Fitting an antibody Fv to a LytR/AlgR family response regulator

A surface that mixes charged side chains, exposed backbone and hydrophobic groups poses a problem of compensation: a binder must cover the nonpolar parts while replacing the water it strips from the polar ones. The site studied here, on a LytR/AlgR family response regulator transcription factor from Sphingobacterium, was such a surface. All structures and changes in binding described below were computed, not measured in the laboratory.

Target sequence, possibly a single domain of the protein: MEKIRCIGIDDEPLGREVIESFIADVPFLNLSGSFGDPLEALLYLLNNPADIVFSDIQMPKLDGMALVKSLSNPPVIIFITAHRDFALDGFDAGATDYLVKPVRFDRFLKAVNRAKEFVNNRQPSSVHQIST

Starting antibody Fv: VH: EVQLQESGPSLVKPSQTLSLTCSVTGDIFSVYSLSWIRKFPGNKLEYMGYIFLEDDIYYHPSLKSRISITRDTSKNQYYLQLNSVTTEDTATYYCASDGLAVWGAGTTVTVSS VL: DIVLTQSPATLSVTPGDSVSLSCRASQSIYSNLHWYQQKSHESPRLLIKYASRLASGIPSRFSGSGSGTDFTLSINSVETEDFGMYFCQQTNTDPTTFGGGTKLEIK

Residues are numbered sequentially along each chain, not by an antibody scheme. In the starting model, heavy Tyr50 and Phe52 rested on target Pro27, with Phe52 also reaching Val26 and Leu109. Heavy Tyr32 met target Phe105, and heavy Asp98 lay against the similarly charged target Asp25. Light Asn32 and Tyr50 hydrogen-bonded to the target backbone, light Arg53 formed salt bridges with target Glu17 and Glu20, and light Asp94 paired with target Lys3. Each candidate was made from, and compared with, the best design so far, called the baseline.

1. The light N92Y mutation brought a steep decline in predicted affinity. In the baseline, this CDR-L3 asparagine hydrogen-bonded to target Asn30 through both its backbone and its side chain. Tyrosine replaced the small amide with a bulky ring, and the candidate could not be placed reliably on the target. The amide's bond may have mattered to the interface as it then stood.

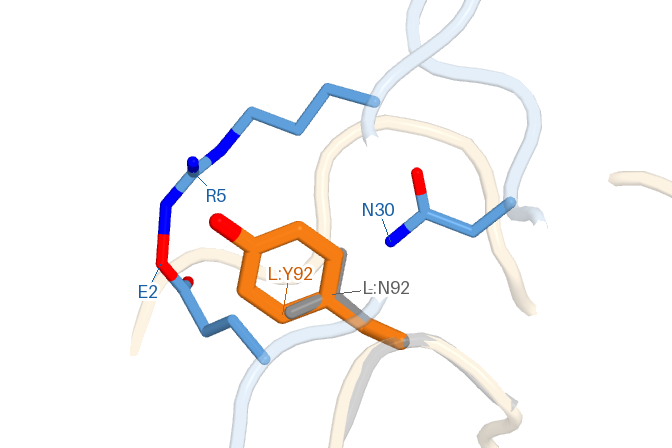
Light N92Y, overlaid on the earlier design's pose, with the old side chain in gray, the new one in orange and target Glu2, Arg5 and Asn30 in blue. Dashes in these pictures mark polar contacts in a single prediction; the text counts only contacts that most of the models share.

2. Bearing the light N92H substitution, the binder was predicted to bind much less strongly. Histidine can donate and accept hydrogen bonds, but its ring presents them differently from an amide. No dependable binding arrangement emerged, so a poorer match to target Asn30 was only an inference.

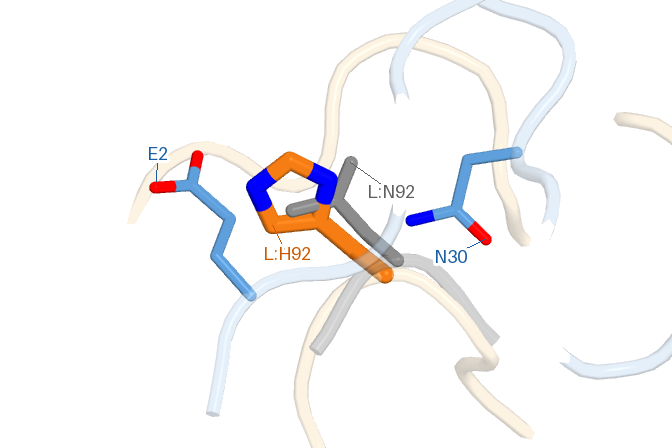
Light N92H beside target Glu2 and Asn30.

3. The modelled interface after light N92T was far less stable. Threonine is small and polar, yet it left the complex poorly defined, which argued against bulk as the only difficulty. Its hydroxyl sits close to the backbone and may not have reached target Asn30 as the amide had.

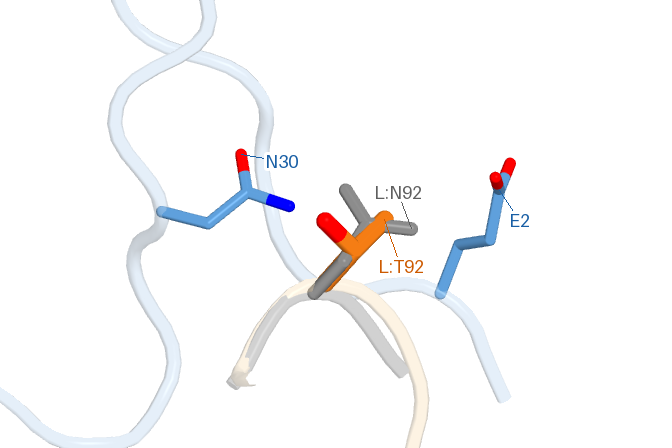
Light N92T, overlaid on the earlier pose, with target Glu2 and Asn30.

4. The heavy L53W variant was predicted to bind much worse. Leu53, in CDR-H2, only grazed target Leu109. Tryptophan offers more hydrophobic surface but needs more room, and this candidate settled into no trustworthy orientation. The marginal original contact did not explain so large a loss.

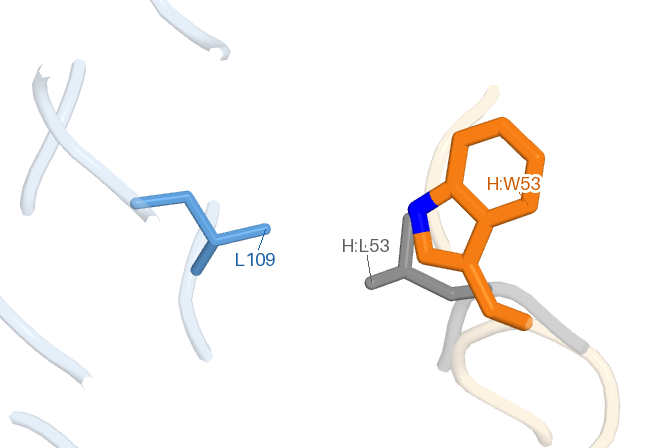
Heavy L53W, overlaid on the earlier pose, with target Leu109.

5. With heavy F52D and light T96S together, predicted affinity fell far below the baseline. Phe52, in CDR-H2, had covered target Val26, Pro27 and Leu109, whereas Thr96, in CDR-L3, merely brushed target Lys3. The new contacts could not be established. Placing a carboxylate against a nonpolar patch was the likelier cause, although the mutations were not tested separately.

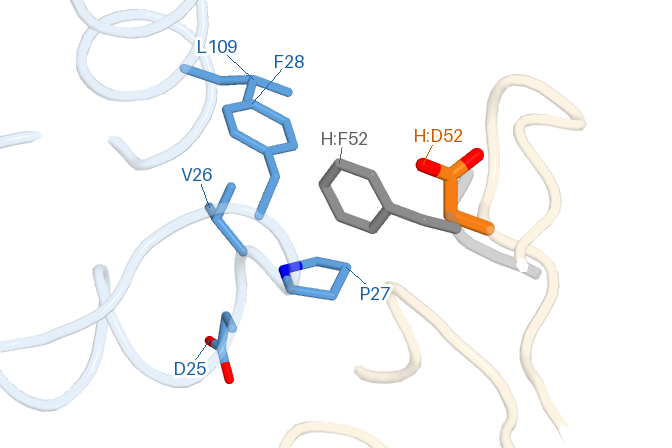
Heavy F52D, overlaid on the earlier pose, with target Asp25, Val26, Pro27, Phe28 and Leu109.

6. Carrying light N92L, the binder was expected to hold the target far more weakly. Leucine resembles asparagine in shape, but its side chain cannot hydrogen-bond to target Asn30, and the model found no convincing fit. This again suggested that the starting interface relied on the amide.

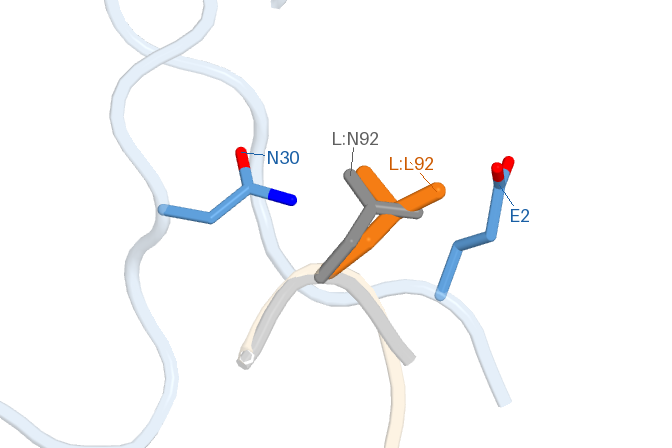
Light N92L, overlaid on the earlier pose, near target Glu2 and Asn30.

7. After heavy F52H and light Y30I, the interface was computed to be much less stable. Histidine put a smaller, more polar ring where phenylalanine had met target Val26, Pro27 and Leu109. Isoleucine removed the CDR-L1 ring that had lain against target Ser32. The resulting geometry was uncertain, and lost packing at either position could have been responsible.

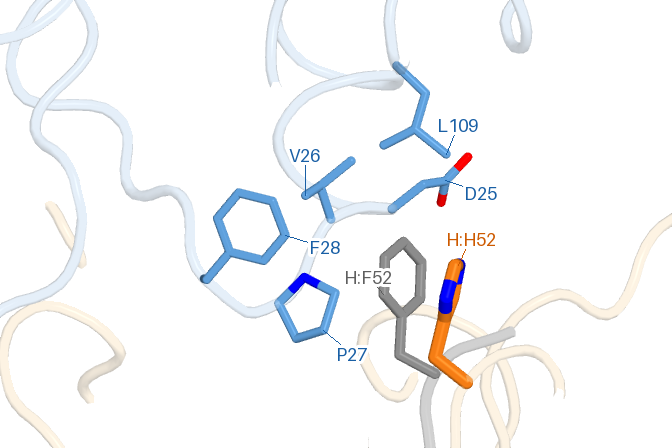
Heavy F52H, overlaid on the earlier pose, with target Asp25 through Phe28 and Leu109.

8. The candidate combining light Y30E and N92D was predicted to bind far worse. Glutamate replaced the ring on target Ser32, while aspartate removed the side-chain hydrogen-bond donor beside target Asn30. No reliable complex was obtained. The cost of desolvating the added negative charges may have contributed, but neither mutation could be singled out.

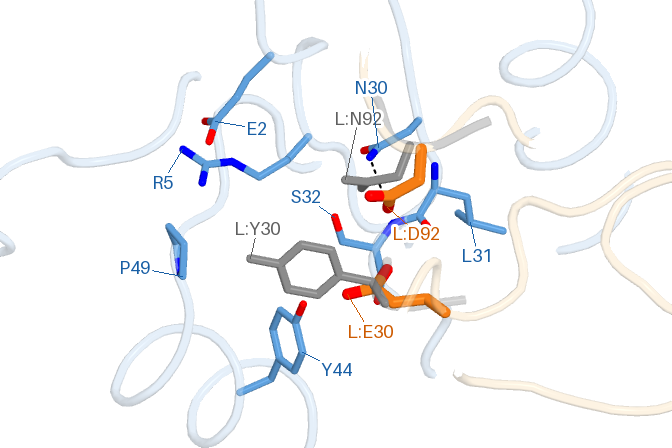
Light Y30E and N92D among target Glu2, Arg5, Asn30, Leu31, Ser32, Tyr44 and Pro49.

9. Light S31N produced a large drop in predicted affinity. This CDR-L1 serine made only glancing contact with target Leu31 and Ser32, and the asparagine variant had no well-defined placement. The contacts offered no clear explanation.

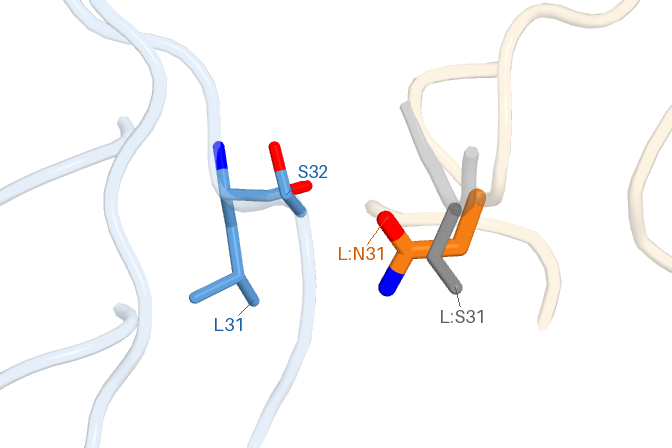
Light S31N beside target Leu31 and Ser32.

10. Bearing light Y50L and T91D, the binder had essentially unchanged predicted strength. Tyr50, in CDR-L2, had lain against target Glu20, Ala24 and Leu31 and hydrogen-bonded to the Ala24 backbone; leucine kept only the Leu31 contact. In CDR-L3, Asp91 preserved the bond from its own backbone to target Lys3. Light Tyr30 also lost its packing against target Ser32, as did light Asn32 against target Leu31. An acid near Lys3 might have offset these losses, although no new salt bridge appeared. Neither mutation was carried forward.

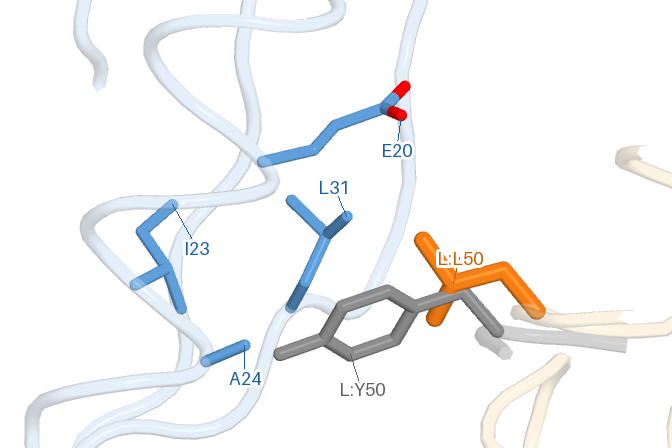
Light Y50L with target Glu20, Ile23, Ala24 and Leu31.

11. The predicted interface after light N32V was far less stable. Asn32, in CDR-L1, had nestled against target Asn30 and Leu31 and hydrogen-bonded to the Leu31 backbone. Valine has no polar side-chain group, and the candidate's position on the target became unclear. Depriving a backbone group of its partner was a plausible cause, and the starting design remained the baseline.

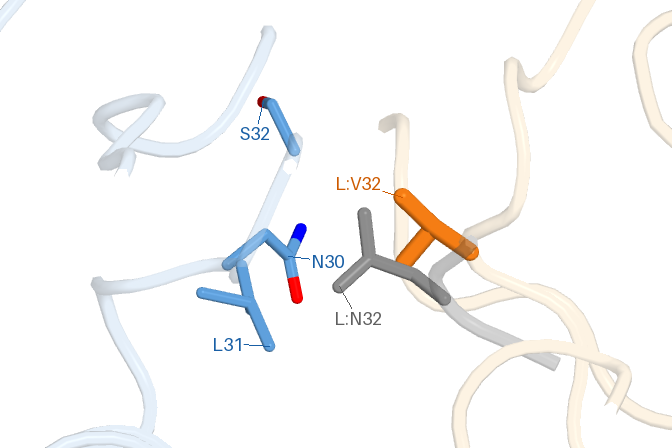
Light N32V with target Asn30, Leu31 and Ser32.

12. The heavy A101R variant was predicted to bind better. Alanine at this CDR-H3 position had made no consistent contact, whereas arginine formed a salt bridge with target Asp25. Light Asp94 also gained packing against target Lys3. A larger, polar side chain may have suited the acidic neighbourhood where target Asp25 approached heavy Asp98. This candidate became the baseline.

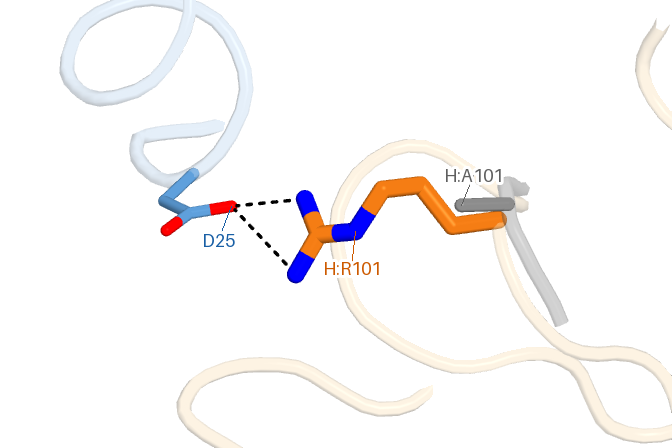
Heavy A101R and target Asp25.

13. Heavy R101N left predicted affinity about level with the baseline. Asparagine made no persistent target contact, so the bridge to target Asp25 disappeared. Light Arg53 also lost its bridge to target Glu17, and light Asp94 its packing on target Lys3. That these losses cost so little suggested that the Asp25 bridge alone did not explain the preceding gain. Arg101 was retained.

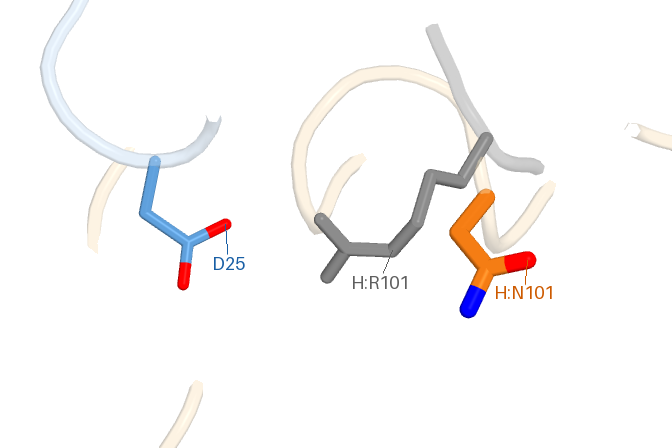
Heavy R101N and target Asp25.

14. Carrying heavy Y32R and light N92Y, the binder was predicted to bind more strongly. Arg32, in CDR-H1, kept the contact with target Phe105 and added a salt bridge to Asp25, in keeping with arginine's nonpolar stem and charged tip. Light Tyr92 retained its backbone bond to target Asn30 and exchanged the side-chain bond for packing. Heavy Leu53 no longer touched target Leu109, and light Asp94 lost its packing against target Lys3. The same N92Y mutation had been strongly unfavorable in the starting design, so the heavy-chain arginines may have made the amide dispensable. Credit could not be divided between the new mutations, and both entered the baseline.

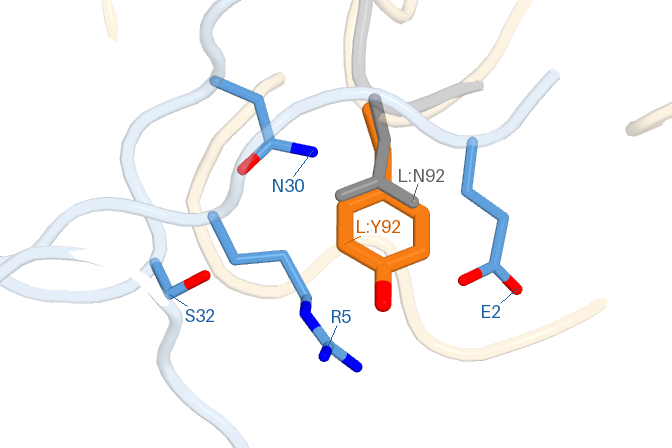
Light N92Y with target Glu2, Arg5, Asn30 and Ser32.

15. The modelled interface after heavy S33W was more stable. Serine at this CDR-H1 position had scarcely reached target Asp25 and Pro27, whereas tryptophan spread across Asp25, Val26 and Pro27. Heavy Arg32 lost its bridge to Asp25, but the close approaches of like charges, heavy Asp98 to target Asp25 and light Arg53 to target Arg16, also disappeared. Broader packing and reduced repulsion probably outweighed the lost ion pair. The mutation was kept.

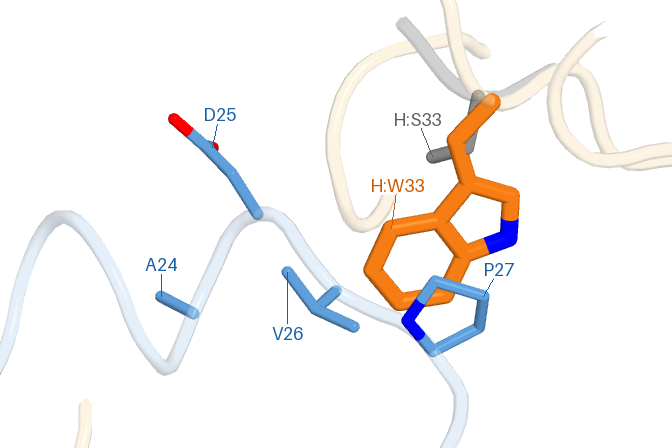
Heavy S33W with target Ala24, Asp25, Val26 and Pro27.

Candidate 15 was the best design overall, carrying heavy Y32R, S33W and A101R together with light N92Y. Its interface was modelled with confidence, and it was predicted to bind far better than the starting Fv.

Final sequence: VH: EVQLQESGPSLVKPSQTLSLTCSVTGDIFSVRWLSWIRKFPGNKLEYMGYIFLEDDIYYHPSLKSRISITRDTSKNQYYLQLNSVTTEDTATYYCASDGLRVWGAGTTVTVSS VL: DIVLTQSPATLSVTPGDSVSLSCRASQSIYSNLHWYQQKSHESPRLLIKYASRLASGIPSRFSGSGSGTDFTLSINSVETEDFGMYFCQQTYTDPTTFGGGTKLEIK

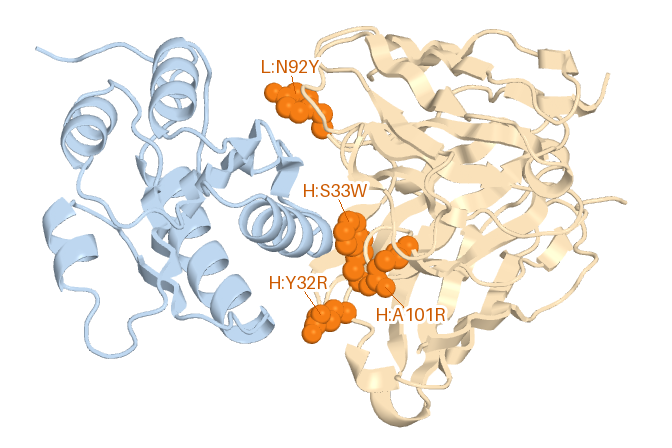
The whole final complex, with the target in pale blue, the binder in pale orange and the side chains that differ from the start as orange spheres.

For this target, the predictions favored aromatic cover over the stretch from Asp25 to Phe28 and nearby Leu109, supplied by heavy Trp33, Tyr50 and Phe52. They also favored designs with arginine at heavy 32, against target Phe105, and a polar residue at heavy 101, where arginine and asparagine performed similarly. Neither arginine showed a salt bridge in the final model, so a particular ion pair with target Asp25 appeared unnecessary.

On the light chain, the favored interface used the Asn32 amide to bond to the target Leu31 backbone, basic Arg53 to meet target Glu17 and Glu20, and acidic Asp94 to meet target Lys3. Light Tyr30 covered target Ser32 and Tyr44, and the backbones of light 91 and 92 bonded to target Lys3 and Asn30, respectively. Light Tyr50 could give way to leucine when accompanied by T91D. Light 92 depended on context, preferring asparagine at the start but accepting tyrosine alongside the heavy-chain arginines.

The predictions argued against valine at light 32 and against tryptophan at heavy 53 or asparagine at light 31, however slight the original contacts at those last two positions. They also disfavored polar replacements for heavy Phe52 and removal of the light Tyr30 ring, although that evidence came only from paired mutations.